Researcher: The target is a cnidarian protein containing a calponin-homology (CH) domain, and the site is a mostly helical patch on it.

The target sequence is: MAEKNASETKMDWDKKYDVALEQAVFRWIAGVLEDATLFDGVSGPNQFKDKLKNGEILCNLMNKLQAGIIKKFKKNAKMPFQQMENIGFVNEAMRNYGVQAEYIFVTVDLFEGQNIPQVLLSLRNLGDVATGKGIKPAFSL

The starting minibinder, 64 residues long, is: QSPAYEEFMAELEEYLERYGVRGSPEAERLRQEIVELFEAGQERRALRAFAEFFDALLAARRRQ

Modelled complex:
Amino acid sequence: MAEKNASETKMDWDKKYDVALEQAVFRWIAGVLEDATLFDGVSGPNQFKDKLKNGEILCNLMNKLQAGIIKKFKKNAKMPFQQMENIGFVNEAMRNYGVQAEYIFVTVDLFEGQNIPQVLLSLRNLGDVATGKGIKPAFSL
Amino acid sequence: QSPAYEEFMAELEEYLERYGVRGSPEAERLRQEIVELFEAGQERRALRAFAEFFDALLAARRRQ
Repeated sequence: MAEKNASETKMDWDKKYDVALEQAVFRWIAGVLEDATLFDGVSGPNQFKDKLKNGEILCNLMNKLQAGIIKKFKKNAKMPFQQMENIGFVNEAMRNYGVQAEYIFVTVDLFEGQNIPQVLLSLRNLGDVATGKGIKPAFSL
Repeated sequence: QSPAYEEFMAELEEYLERYGVRGSPEAERLRQEIVELFEAGQERRALRAFAEFFDALLAARRRQ
């Protein structure tokens, strides 16, 4: 088994990266968004971050879960301020949708890749809440 | 100040105006921190400083 690189020291000490959870979250998001190939080839904290950090996929997810929960966000956001603003909208939407605050990540967790396990925890709990509201597909590990 | 600094600050001021906080003490502390970070060559940390400021701004507005 390969040793983890130095960039994971603090994140690994706090949480081990759960690839199975990551893939379950990806399956669920892709299912809700009806885009089966959305996360093809994406695995691990760095690719997770790069795929999601502009906030667009997650904003679209929230609006699919509850139409209009995010009134406005920047599509194809290339500028860091736009991306961080989108992420902020996602976090507020998750809170309004019913995710408990202790599970919700802070912007740098995703934008900088500072704590991807926390982002996964947020999305797992979002999936649980959505499943309880009858959203299809249901989230499952 | 560098062209990168000037571009960053122009964009920041647009966001501060949009959220109505250009004159707040929090915005002023952010500006000072960003000046220091750019002088130290730490532009990525300036983005982090904004992210933390913005998270706090949204949390404060929700409590209103």

How do they meet?

Modeller: All structures and binding effects here are predicted by a model, and none is an experimental finding. Binder helices 1 and 3 surround target Phe81, while Tyr15, Arg18 and Tyr19 on helix 1 make polar contacts with target Glu85. Helix 3 also reaches target Met84, Glu92, Thr107 and Glu112.

Researcher: What does Glu52Ala do to the binder?

Modeller: Predicted binding is stronger. Neither residue at this helix 3 position keeps contact with the target, so the effect may be indirect: binder Arg48 trades its hydrogen bond to target Gln114 for packing against Glu112. This variant becomes the parent sequence, the base for further mutations.

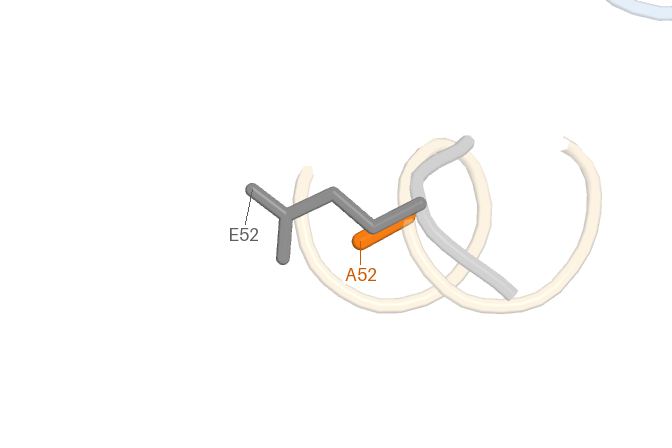
Glu52Ala is shown with the old side chain gray and the new one orange; target residues, blue in close-ups, are too distant to appear. Only one of the repeated predictions is pictured each time, with dashes for its possible hydrogen bonds; a bond that most other predictions lack is treated as absent in the text.

Researcher: And Glu11Gln + Asp55Glu?

Modeller: The modelled interaction gets much weaker. On helix 1, Gln11 still touches target Phe81 and adds Met79. On helix 3, Glu55 preserves the hydrogen bonds to target Thr107. These contacts do not explain the drop, and neither mutation can be singled out.

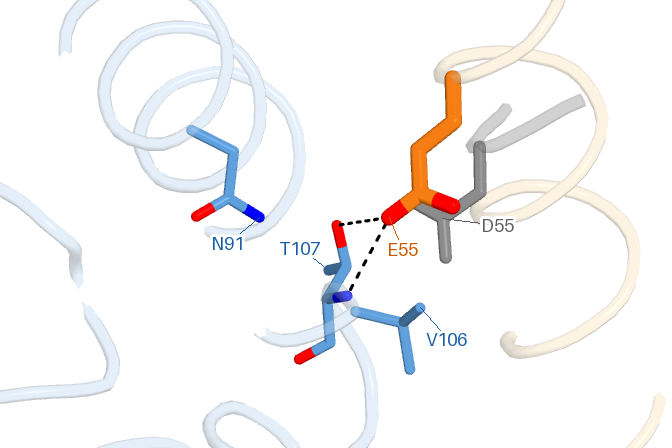
Asp55Glu is shown with target Asn91, Val106 and Thr107.

Researcher: What about Glu11Ala?

Modeller: It is predicted to weaken binding. Alanine still meets target Phe81, though binder Arg44 stops packing against target Glu112. The shorter side chain may cover the ring less well in this parent sequence.

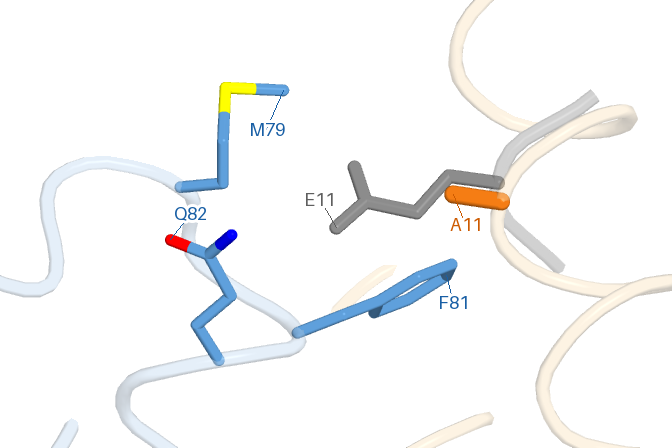
Glu11Ala appears beside target Met79, Phe81 and Gln82.

Researcher: How does Tyr15Ile + Phe38Leu fare?

Modeller: The pair is predicted to strengthen binding, and both mutations join the parent sequence. Ile15 gives up tyrosine's contacts with target Glu85, including a hydrogen bond, but stays against Phe81. Nearby, binder Phe8 reaches target Pro80, and binder Glu11 gains a hydrogen bond to target Gln82. Position 38, on helix 2, has no lasting target contact either way. Helix 1 may settle more snugly, but the credit cannot be divided.

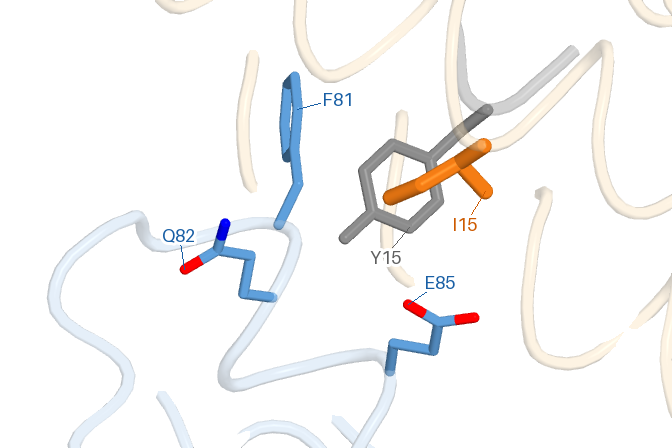
Tyr15Ile is drawn with target Phe81, Gln82 and Glu85.

Researcher: What happens with Arg48Leu?

Modeller: Predicted binding is weaker. In the current parent sequence, this helix 3 arginine forms a salt bridge with target Glu112. Leucine lies against target Val108 and Glu112, but its nonpolar contact apparently cannot make up for the charge pair.

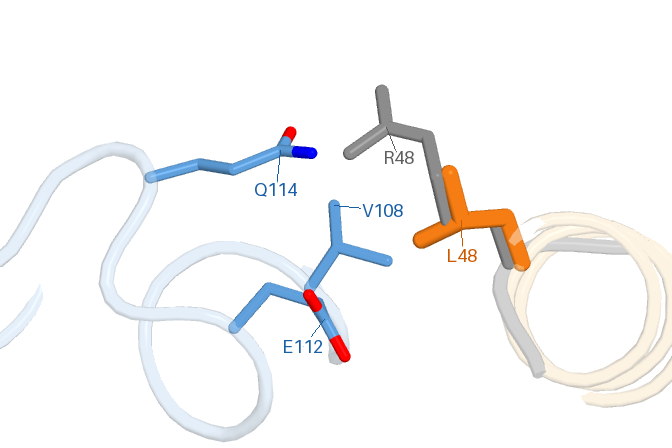
Arg48Leu is shown near target Val108, Glu112 and Gln114.

Researcher: And Arg18Asn + Arg48Asn?

Modeller: Together they are predicted to weaken binding greatly. Position 18 loses its salt bridge to target Glu85, and position 48 loses its bridge to target Glu112, now only grazing that area. Short, neutral asparagines seem poorly suited to these acidic partners, though each mutation's share is unknown.

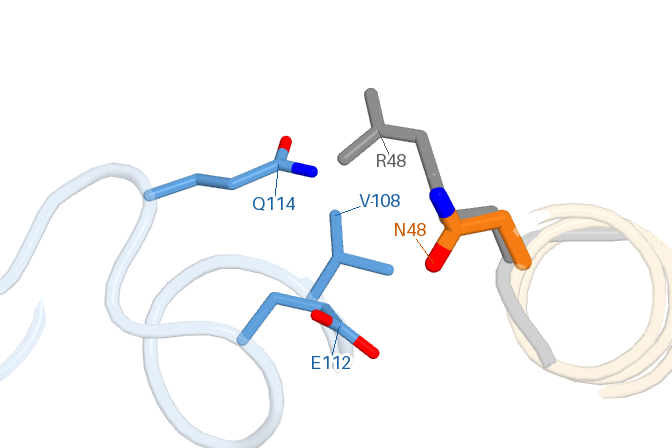
Arg48Asn appears with target Val108, Glu112 and Gln114.

Researcher: What does Phe8Tyr do?

Modeller: The modelled interaction gets stronger, and Tyr8 enters the parent sequence. The ring on helix 1 still rests against target Pro80 and Phe81, while binder Ile34, on helix 2, now also reaches Phe81. The added hydroxyl shows no hydrogen bond to the target, so a small packing adjustment may be responsible.

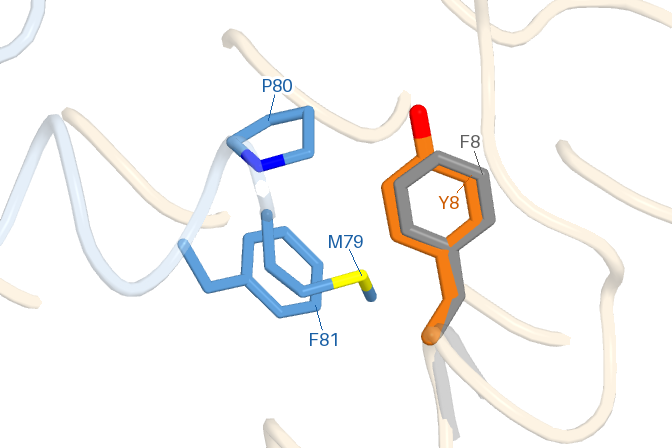
Phe8Tyr is drawn beside target Met79, Pro80 and Phe81.

Researcher: What about Asp55Glu by itself?

Modeller: Predicted binding is about the same, so the parent sequence keeps aspartate. Either carboxylate hydrogen-bonds to target Thr107, including its backbone. This casts suspicion on Glu11Gln, or the combination, in the earlier pair, although the parent sequence has since changed.

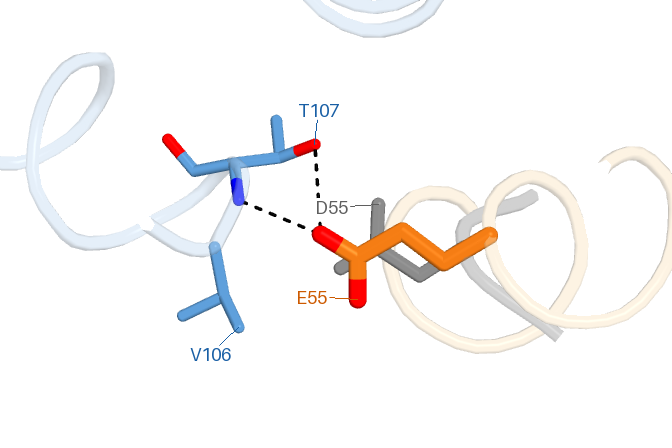
Asp55Glu is shown with target Val106 and Thr107.

Researcher: How does Glu11Asn + Ala51Leu compare?

Modeller: This variant has weaker predicted binding. Asn11 still touches target Phe81 and Gln82 but loses the hydrogen bond to Gln82. On helix 3, Ala51 touches only target Thr107, whereas leucine adds Met84 and Val108. The lost bond or crowding by leucine could each contribute.

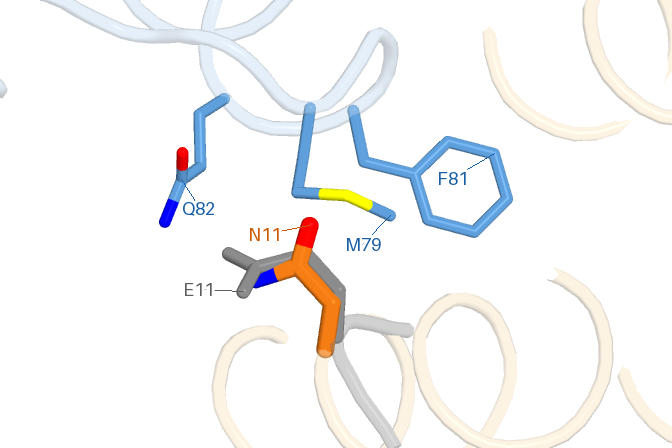
Glu11Asn appears near target Met79, Phe81 and Gln82.

Researcher: And Glu11Ala + Leu47His?

Modeller: The modelled interaction is essentially unchanged, and neither mutation is kept. Ala11 loses target Gln82 but retains Phe81. His47, on helix 3, leaves target Phe81 while staying against Pro80, Met84 and Phe111. Binder Arg48 also loses its salt bridge. The contacts do not explain why these losses are tolerated, particularly given the earlier cost of Glu11Ala.

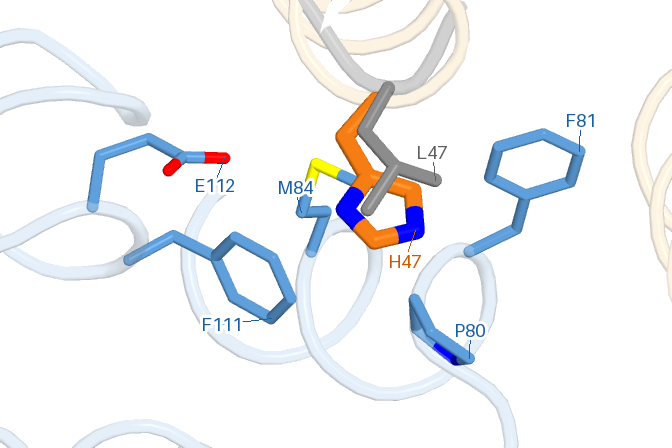
Leu47His is drawn among target Pro80, Phe81, Met84, Phe111 and Glu112.

Researcher: What does Leu47His do alone?

Modeller: Predicted binding again holds level, and leucine stays. Histidine keeps leucine's partners except target Phe81, and the bridge from binder Arg48 to target Glu112 again disappears. The ring apparently fills this hydrophobic spot adequately. Losing that bridge is therefore not always costly, so it may be only part of the explanation for Arg48Leu.

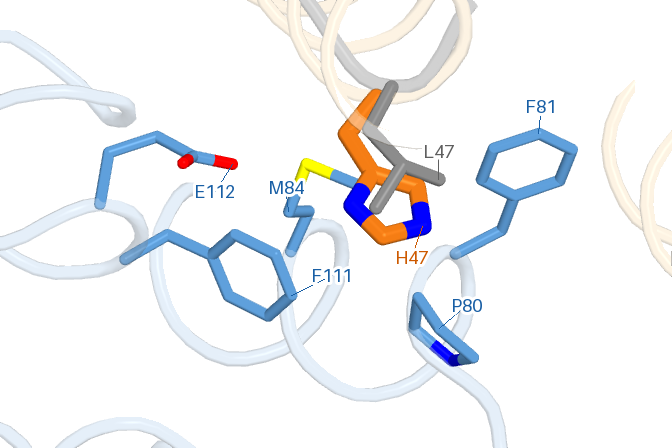
Leu47His is shown with target Pro80, Phe81, Met84, Phe111 and Glu112.

Researcher: What about Glu7Ser?

Modeller: It makes little difference to predicted binding and is not adopted. Both side chains touch target Met79 from helix 1, suggesting that this contact needs no charge. Binder Ile34 slips away from target Phe81 without evident cost, so that contact alone probably does not explain the gain from Tyr8.

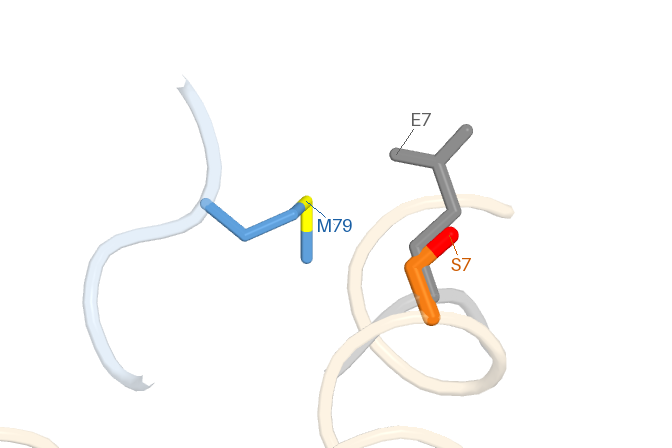
Glu7Ser appears beside target Met79.

Researcher: How does Tyr19His fare?

Modeller: The modelled interaction stays about as strong, and tyrosine remains. Histidine preserves the hydrogen bond to target Glu85 while its packing shifts from Glu85 to Phe89. Either ring can donate a hydrogen bond, which may be what this position needs.

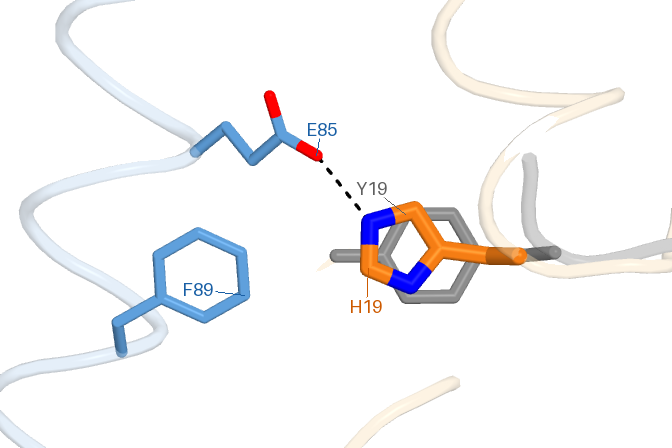
Tyr19His is drawn with target Glu85 and Phe89.

Researcher: And Tyr8Gln?

Modeller: That mutation is predicted to weaken binding. Glutamine leaves target Pro80 and Phe81 and touches Met79 instead. A broad aromatic face probably suits the proline and phenyl rings better than a flexible amide does.

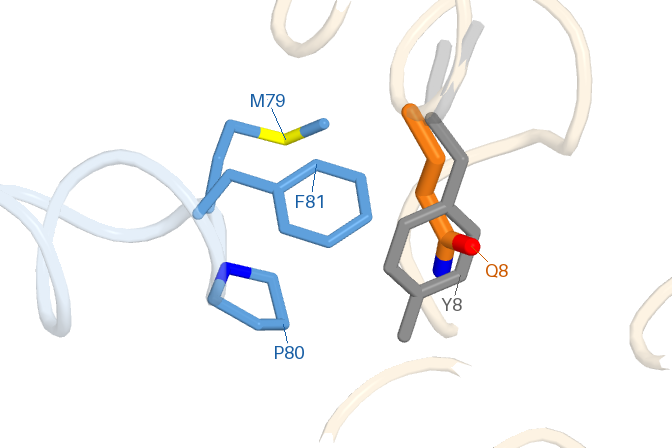
Tyr8Gln is shown near target Met79, Pro80 and Phe81.

Researcher: What happens with Tyr19Phe + Leu58Glu?

Modeller: Predicted binding is far weaker. Without the hydroxyl, Phe19 cannot hydrogen-bond to target Glu85 and only brushes the surface. On helix 3, Glu58 replaces leucine's packing against target Gly88 and Glu92 with a negative charge near Glu92, and binder Arg62 loses its salt bridge to that residue. Repulsion and the missing hydrogen bond are both plausible causes, and this variant cannot separate them.

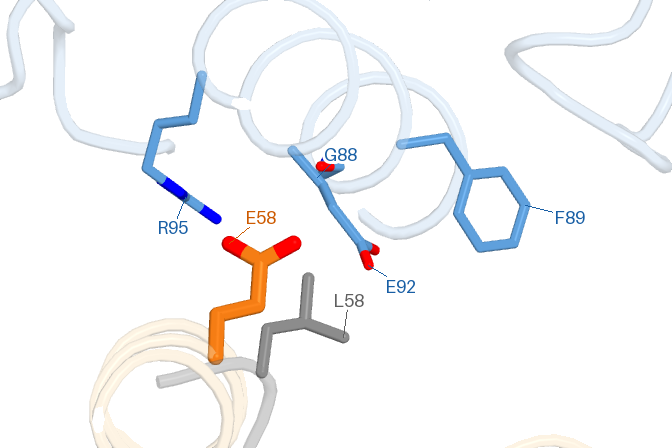
Leu58Glu appears with target Gly88, Phe89, Glu92 and Arg95.

Researcher: What about Phe54Arg?

Modeller: The modelled interaction gets much weaker. Phe54, on helix 3, lies against target Glu85. Arginine keeps that contact and adds Gly88, but it hydrogen-bonds to the Glu85 backbone without forming a salt bridge. Meanwhile, binder Asp55 loses its bond to the target Thr107 backbone, and binder Leu58 leaves target Gly88. The long, charged side chain may unseat its neighbours.

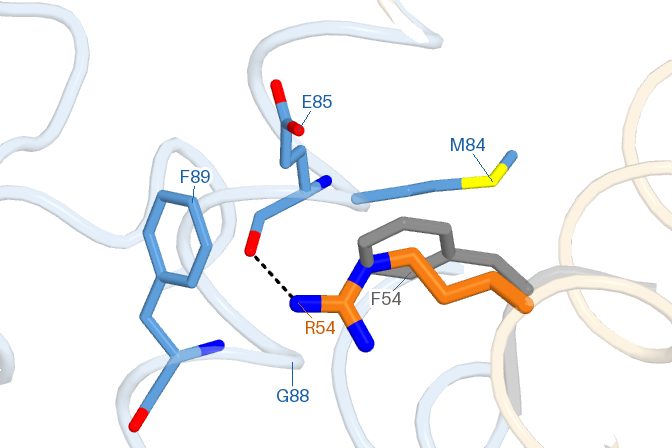
Phe54Arg is drawn with target Met84, Glu85, Gly88 and Phe89.

Researcher: And Ile15Val?

Modeller: Binding is predicted to be weaker. Valine, one carbon smaller, no longer reaches target Phe81 and only skims Glu85. Binder Ile34 also loses touch with target Phe81, suggesting a looser enclosure around that ring.

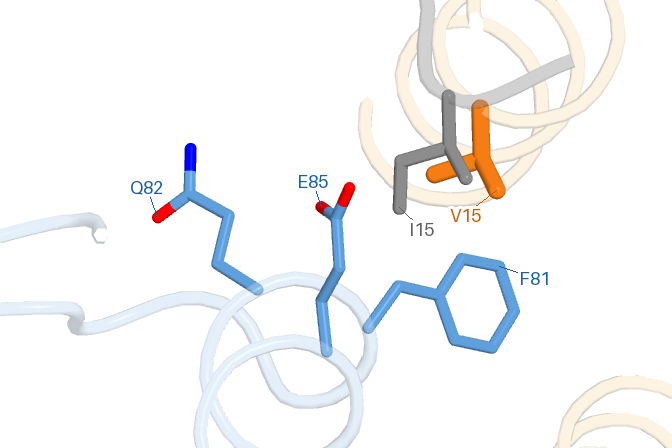
Ile15Val is shown beside target Phe81, Gln82 and Glu85.

Researcher: Which design comes out best overall?

Modeller: The one carrying Phe8Tyr + Tyr15Ile + Phe38Leu + Glu52Ala. Its predicted binding is much stronger than the starting design's, and its interface is modelled with confidence.

Its sequence is: QSPAYEEYMAELEEILERYGVRGSPEAERLRQEIVELLEAGQERRALRAFAAFFDALLAARRRQ

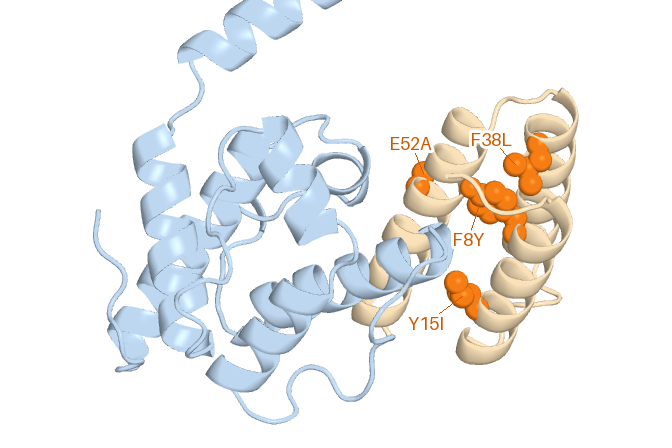
The whole final complex shows the target in pale blue and the binder in pale orange, with side chains that differ from the start as orange spheres.

Researcher: What does this target want from a binder?

Modeller: The predictions favor a hydrophobic enclosure around target Phe81, built from an aromatic residue at binder position 8, preferably tyrosine, and isoleucine at 15, supported by Leu12, Leu47 and Phe50. Further along helix 3, they favor keeping nonpolar Phe54 and probably Leu58.

Around that core, the preferred design meets target Glu85 with Arg18 and a hydrogen-bond donor at 19, target Glu112 with Arg44 and Arg48, and target Glu92 with Arg62. Either aspartate or glutamate at binder position 55 suits target Thr107. Glutamate is the safest choice at 11, though the evidence is mixed, while serine at 7 and histidine at 19 or 47 are tolerated.

The predictions argue against glutamine at binder position 8, valine at 15, leucine at 48 and especially arginine at 54. With less certainty, because the evidence comes from paired mutations, they also discourage asparagines at 18 and 48, extra bulk at 51 and an acid at 58 facing target Glu92.